# Changing a minibinder against a bacterial endonuclease

The binder covers an exposed β-strand near the start of the target chain, parts of the neighbouring strands, and an adjoining patch of loops and short helices. The target is a DNA/RNA non-specific endonuclease from Pseudomonadota, possibly a single domain of it, and the binder has 77 residues. Every structure here, and every gain, loss or tie, is computed rather than measured.

Target sequence: ICPLFSYQTDSLGRVEKVESNLSLTKSDRNTYQQCIAGKCGVSGDEGGHLIASIFNGPGEKLNLLPMNGNLNKGAWKSMENTWSSALKQGQMVSVKIEPVYSGSSVRPDRFTVRYSIDGGRPVIVDFKNSPGGI

Starting binder: QGKYTFFYQHDPKKDLSYLAIKNPNGKFYFVKAKGKKEMDEIIDALDFADLDDELLEKNFSNDDKEFLEIIKKFFNQ

Predicted complex (target, then binder):
Amino acid sequence: ICPLFSYQTDSLGRVEKVESNLSLTKSDRNTYQQCIAGKCGVSGDEGGHLIASIFNGPGEKLNLLPMNGNLNKGAWKSMENTWSSALKQGQMVSVKIEPVYSGSSVRPDRFTVRYSIDGGRPVIVDFKNSPGGI
Amino acid sequence: QGKYTFFYQHDPKKDLSYLAIKNPNGKFYFVKAKGKKEMDEIIDALDFADLDDELLEKNFSNDDKEFLEIIKKFFNQ
Repeated sequence: ICPLFSYQTDSLGRVEKVESNLSLTKSDRNTYQQCIAGKCGVSGDEGGHLIASIFNGPGEKLNLLPMNGNLNKGAWKSMENTWSSALKQGQMVSVKIEPVYSGSSVRPDRFTVRYSIDGGRPVIVDFKNSPGGI
Repeated sequence: QGKYTFFYQHDPKKDLSYLAIKNPNGKFYFVKAKGKKEMDEIIDALDFADLDDELLEKNFSNDDKEFLEIIKKFFNQ
């Protein structure tokens, strides 16, 4: 089953919400990962995927935001591992990710994530866009 | 500018990517691409801060009944 991803942009063209029912697809490895020079927000940022490539999300521009590298490799990745483990066990995973901005910045200040496993009670996680998500 | 919604799906068996763009008035524009790289190029060419319905009309299809049904099922969850 091919997942559908829904991305909503705000009046400034910034992604403010992504929703999907996830699956693990045995697709080819995504060899075209890009952090476009000058589009990573501040020092220590990298191009963070809103939807990791193992879930077969879209290409870079719609799905890539400046994200603190420690957050991306740490707490954010841990959350993604929870999703992939649930999917490997045959469970359903639904996610909604909402980057939150201030002013006209293209770098999110934080991310609000809601997810559910097998239609259960939603888990709500708030990450500051900083080391450790705190 | 109003809010736009992008719907994306990739079929790894066929290596086909699907994109639909819903404008603020609810009108859909559709495009299909051979593989993720071609779709990335289409998406990268869009100016999300200044989307233009005339550009979408010129370069996108107004009709994809199969993909529209997939999108409708998503909204009914």

At the start, the binder's first strand pairs with target F5, Y7 and T9 through backbone hydrogen bonds. Its first helix and the following loop cover the target from N56 to L62, and its third helix lies over target L4. All changes are made in the binder, each time to the best design so far.

## 1. Positions 6 and 74

This variant changes F to Q at position 6 and F to Y at position 74. The modelled interface deteriorates sharply.

On the first strand, Q6 keeps the backbone pairing and the contact with target L62, but hydrogen-bonds to target T9 where the ring used to pack. On the third helix, F74 rested against target L4, E19 and S20, whereas Y74 only grazes target S6. Lost nonpolar packing at either site could be responsible.

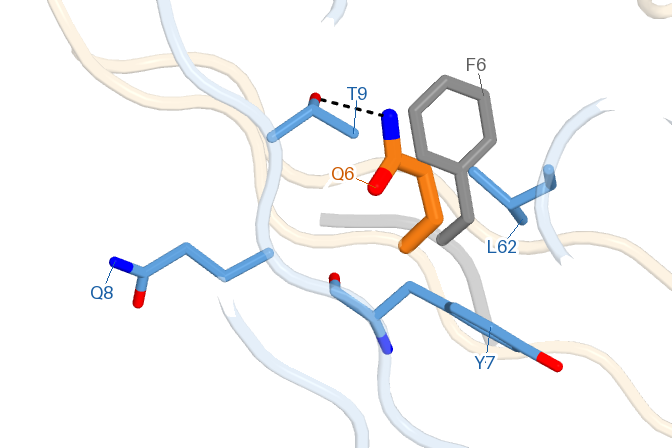
F to Q at position 6 beside target Y7, Q8, T9 and L62, with the old side chain gray, the new one orange and target residues blue. Throughout, dashed lines are the polar contacts of just the one model drawn; the discussion ignores those that don't recur across predictions.

## 2. Positions 8, 9, 40 and 47

With Y to F at position 8, Q to Y at position 9, D to N at position 40 and D to N at position 47, the modelled interface deteriorates.

On the first strand, F8 stays paired with target F5 but leaves target G57, and Y9 lacks the glutamine's hydrogen bond to the target C2 backbone. Helix residue N40 adds a bond to target E60, while loop residue N47 makes no lasting contact. Binder H10 also loses its bond to target N56, suggesting a less secure strand end.

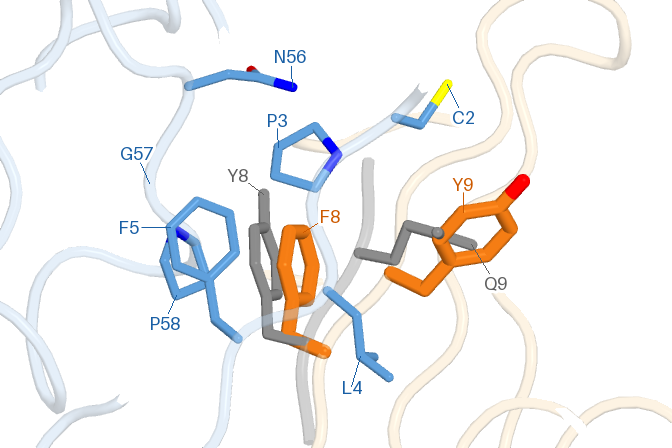
Y to F at position 8 and Q to Y at position 9, with target C2, F5, N56, G57 and P58.

## 3. Positions 1, 8, 43 and 49

The changes are Q to T at position 1, Y to N at position 8, I to D at position 43 and A to L at position 49. Together they make the modelled interface deteriorate.

N8 retains the strand pairing and touches target P58, but lacks the ring's packing on target F5 and G57. In the first helix, D43 trades contact with target L62 for E60 and K61. Loop residue L49 gains target L12, and T1 sits clear of the target. Replacing two large, largely nonpolar side chains with small polar ones may outweigh the gains.

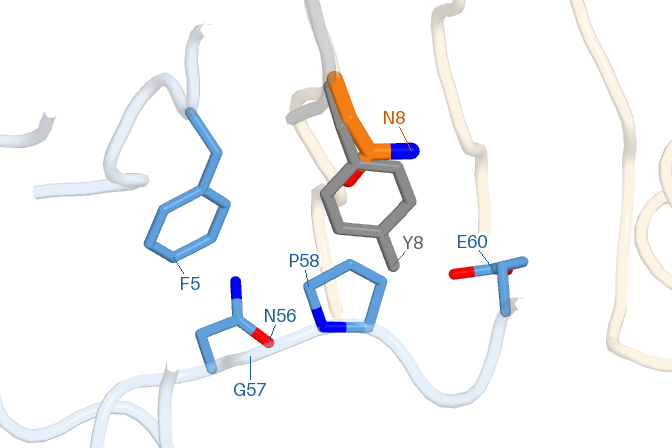
Y to N at position 8, with target F5, N56, G57, P58 and E60.

## 4. Positions 3, 46, 71 and 74

Next come K to Q at position 3, L to F at position 46, I to M at position 71 and F to L at position 74. The result is a large deterioration of the modelled interface.

Just before the first strand, K3 formed a salt bridge with target E16. Q3 hydrogen-bonds there and to the target T9 backbone, but carries no charge. F46 keeps the backbone bond to target K61, and M71 still touches target L4. L74, however, scarcely reaches L4 and leaves target E19 and S20. The missing charge and missing ring are both plausible causes.

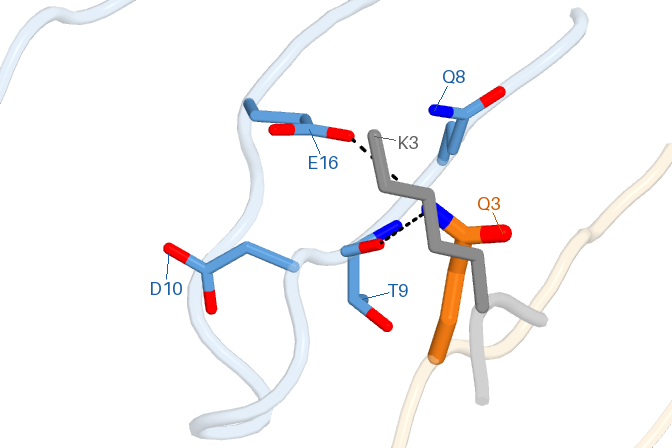
K to Q at position 3, with target Q8, T9, D10 and E16.

## 5. Positions 7 and 37

After E replaces F at position 7 and V replaces K at position 37, the modelled interface deteriorates severely, and the binder can no longer be placed with confidence.

Strand residue F7 lay against target L4 and S6, while helix residue K37 had no stable contact. A carboxylate is a poor partner for leucine, making position 7 the likelier cause, though no reliable structure is available to check this.

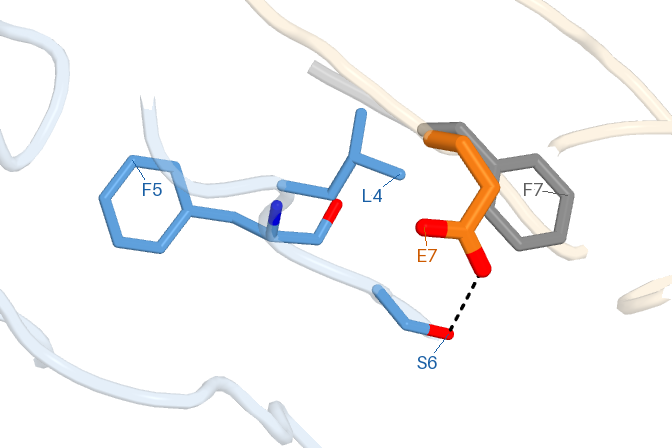
F to E at position 7, with target L4, F5 and S6.

## 6. Positions 52 and 63

This variant has D to S at position 52 and D to I at position 63. The modelled interface improves, and this becomes the best design so far.

Neither loop position holds a target contact before or after. Elsewhere, binder I43 moves from target L62 to E60, and binder D44 gains a hydrogen bond to target Q33. The contacts give no direct explanation; removing two negative charges may act through the binder's fold or overall charge.

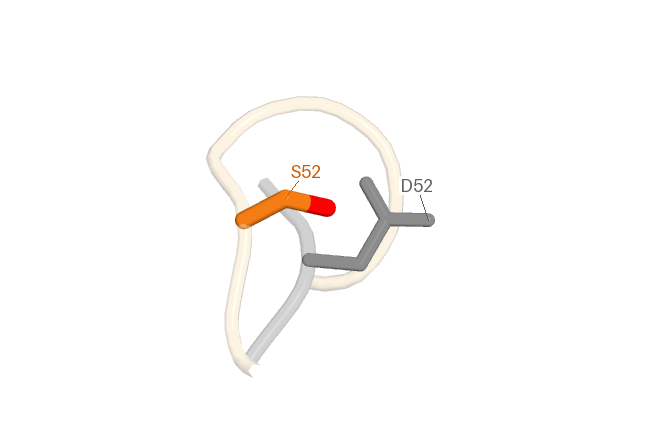
D to S at position 52, with no target residue near enough to draw.

## 7. Positions 46 and 48

The modelled interface deteriorates when L to K at position 46 is combined with F to P at position 48.

In this loop, L46 made a backbone hydrogen bond to target K61, and F48 nestled against target G13, K61 and L62. Neither replacement holds on to the target, and the binder shifts position. Proline removes the ring and restricts the backbone, while lysine may be repelled by target K61.

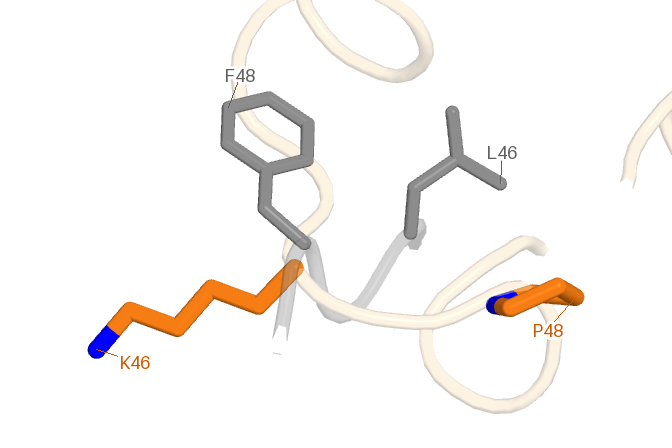
F to P at position 48 and L to K at position 46, with the old binder laid onto the new pose and no target residue near enough to draw.

## 8. Positions 2, 44, 46 and 74

Here the changes are G to L at position 2, D to G at position 44, L to Y at position 46 and F to N at position 74. The modelled interface deteriorates drastically, leaving no trustworthy placement.

G2 only brushed the target, but D44 bonded to target Q33 and K61, L46 to K61, and F74 covered target L4, S6, E19 and S20. Glycine can destabilize a helix and asparagine cannot replace a ring's surface, so two separate patches may be weakened at once.

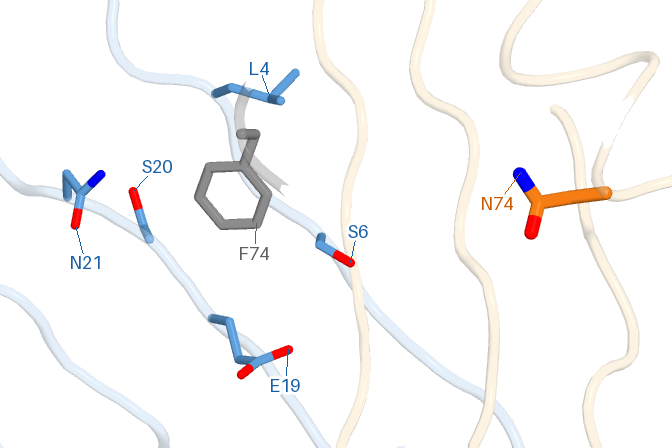
F to N at position 74, with the variant laid onto the earlier design's pose beside target L4, S6, E19, S20 and N21.

## 9. Positions 8, 10, 11 and 40

This variant combines Y to F at position 8, H to F at position 10, D to R at position 11 and D to L at position 40. Its modelled interface deteriorates greatly.

Along the strand, F8 adds packing on target F5, Y7 and L62, F10 meets target P58, and R11 stays against target C2. L40 spreads over target P58, G59 and E60 but loses the aspartate's hydrogen bonds to target N30 and E60. The added packing does not compensate, perhaps because polar target groups are covered without partners.

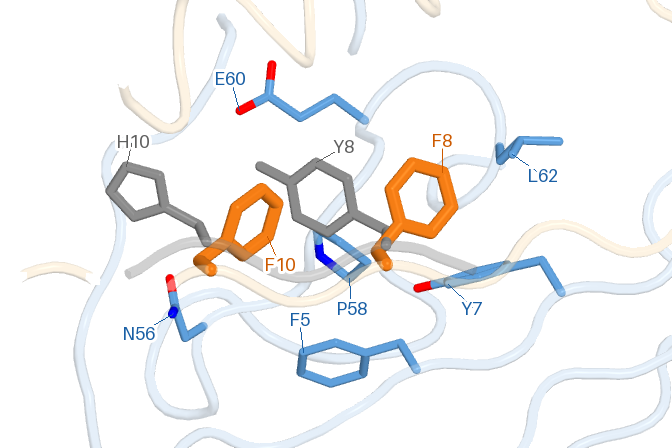
Y to F at position 8 and H to F at position 10, with target F5, Y7, N56, P58, E60 and L62.

## 10. Positions 3 and 12

Changing K to G at position 3 and P to V at position 12 makes the modelled interface deteriorate.

G3 cannot form the salt bridge with target E16. Just past the strand, V12 packs against target T25, which proline only skimmed. The lost charge pair is the most evident cost, although the loop may also miss proline's rigidity.

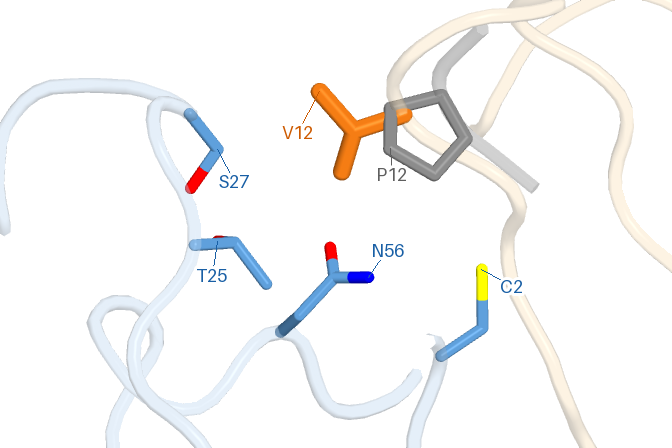
P to V at position 12, with target C2, T25, S27 and N56.

## 11. Positions 6 and 39

With F to D at position 6 and M to Y at position 39, the modelled interface deteriorates markedly.

D6 preserves the pairing with target Y7 but loses the packing on target T9 and puts a charge against target L62. Helix residue Y39 gains a hydrogen bond to target E60. As in variant 1, a polar side chain seems ill suited to position 6, even with the backbone pairing intact.

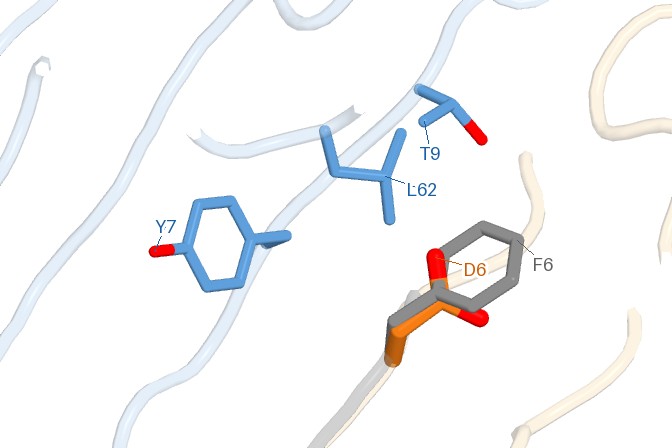
F to D at position 6, with target Y7, T9 and L62.

## 12. Positions 3 and 71

The changes are K to N at position 3 and I to F at position 71. A steep deterioration of the modelled interface follows.

N3 reduces the salt bridge with target E16 to a neutral hydrogen bond. F71 loses the isoleucine's light contact with target L4, and nearby binder F74 leaves target E19 and S20. The larger ring may displace the third helix, adding to the cost of the lost charge.

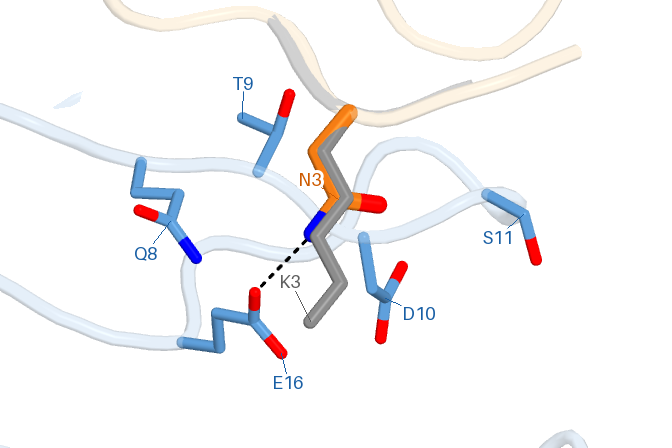
K to N at position 3, with target Q8, T9, D10, S11 and E16.

## 13. Positions 1, 49, 74 and 75

This variant carries Q to L at position 1, A to Q at position 49, F to V at position 74 and F to Y at position 75. The modelled interface deteriorates.

L1 touches target S11, and Q49 bonds to the target L12 backbone. V74 retains only target L4, while Y75 moves in to pack and hydrogen-bond at target L4, S6 and E19. The tyrosine may partly stand in for the missing ring, which would fit a smaller loss than in the other variants changing position 74.

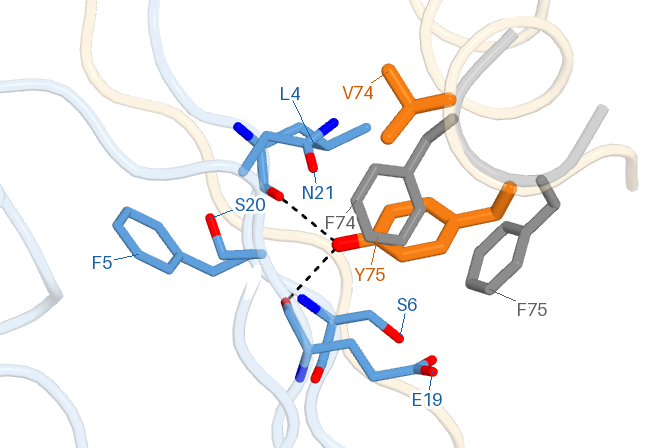
F to Y at position 75 and F to V at position 74, with target L4, S6, E19, S20 and N21.

## 14. Positions 6 and 46

With F to W at position 6 and L to I at position 46, the modelled interface is essentially unchanged. The changes are not carried forward.

W6 keeps the pairing and the packing on target T9 and L62, adding contact with target Y7 and a hydrogen bond to T9. I46 keeps the backbone bond to target K61. Beside the glutamine and aspartate results, this suggests that position 6 needs a large ring.

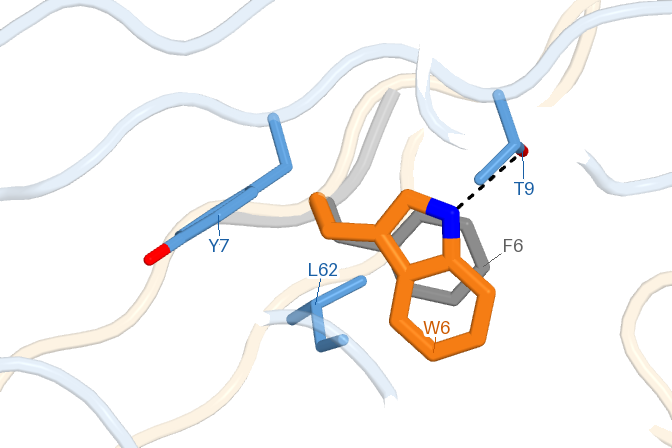
F to W at position 6, with target Y7, T9 and L62.

## 15. Positions 18, 40, 57 and 59

The changes are Y to R at position 18, D to T at position 40, E to K at position 57 and N to K at position 59. The modelled interface improves, making this the best design so far.

D40 held a negative charge close to target E60. Neutral T40 hydrogen-bonds to E60 and packs against it and target Q33, plausibly relieving repulsion while keeping a polar partner. Position 18, on the second strand, and positions 57 and 59, on the second helix, have no lasting target contact but add positive charge. Threonine's share of the gain is uncertain, especially as neutral N and L at position 40 appeared in poorer variants.

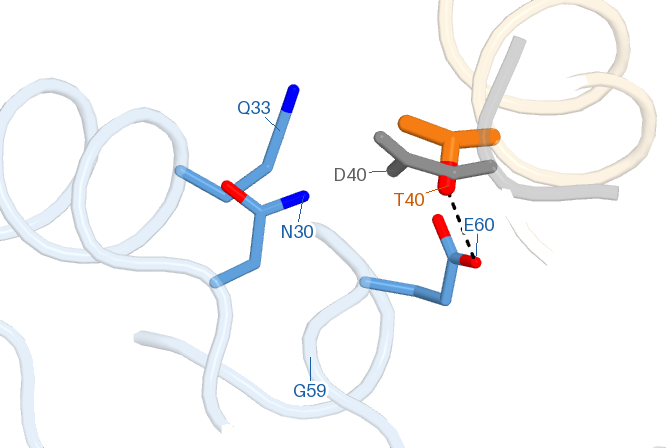
D to T at position 40, with target N30, Q33, G59 and E60.

## 16. Positions 40, 43, 48 and 64

This variant changes T to D at position 40, I to V at position 43, F to I at position 48 and D to I at position 64. The modelled interface deteriorates sharply.

D40 bonds to the backbone of target G59 and E60 but returns a negative charge to that spot. V43 touches target L62 but loses K61, and I48 loses L62. Loop position 64 stays away from the target. Renewed repulsion and smaller nonpolar side chains may both contribute.

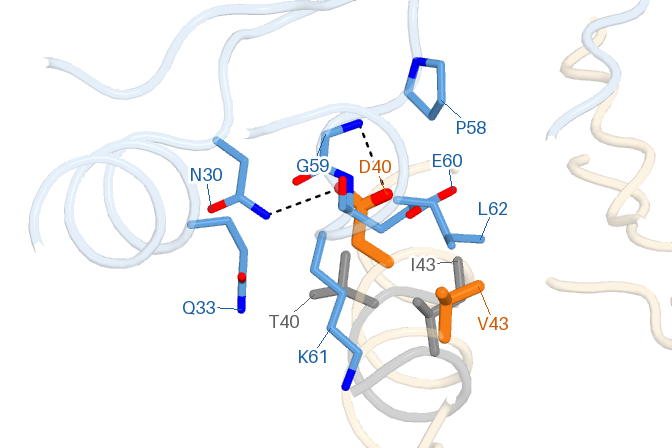
T to D at position 40 and I to V at position 43, with target Q33, G59, E60, K61 and L62.

## What the predictions favor

Variant 15 is the best overall, with a confidently modelled interface that improves greatly on the start. It carries its own four changes plus D to S at position 52 and D to I at position 63.

Final binder: QGKYTFFYQHDPKKDLSRLAIKNPNGKFYFVKAKGKKEMTEIIDALDFADLSDELLKKKFSNIDKEFLEIIKKFFNQ

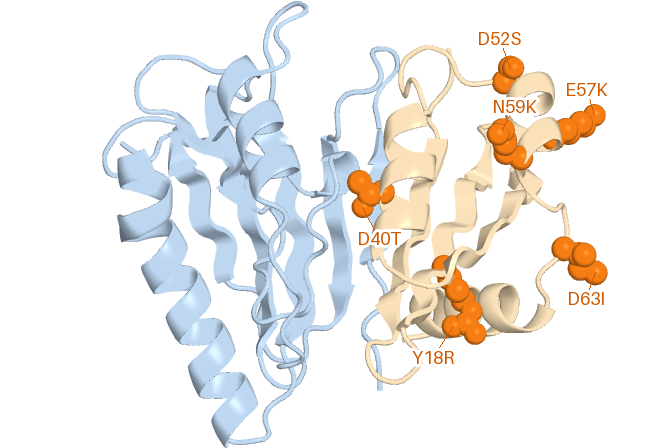
The final complex, with the target pale blue, the binder pale orange and side chains that differ from the start as orange spheres.

Every variant combines changes, so preferences at single positions are inferences. The predictions favor a binder strand that pairs through positions 4, 6 and 8 with target T9, Y7 and F5. Its side chains matter too: F or W at position 6 against target T9 and L62, F7 against target L4, and Y8 against target P58. A positive residue at position 3 suits target E16.

On either side of the strand, the predictions favor F48 against target G13, K61 and L62, and F74 over target L4, S6, E19 and S20. Binder I43, D44 and L46 hold target K61, and the small, neutral, polar T40 fits beside target E60. Away from the interface, both improvements make the binder less negative, though the contacts do not show why that would help.

The changes to avoid are polar or smaller replacements for the interface rings, loss of the charge at position 3, and probably an acid facing target E60. Extra hydrogen bonds or packing elsewhere do not make up for such losses in these models.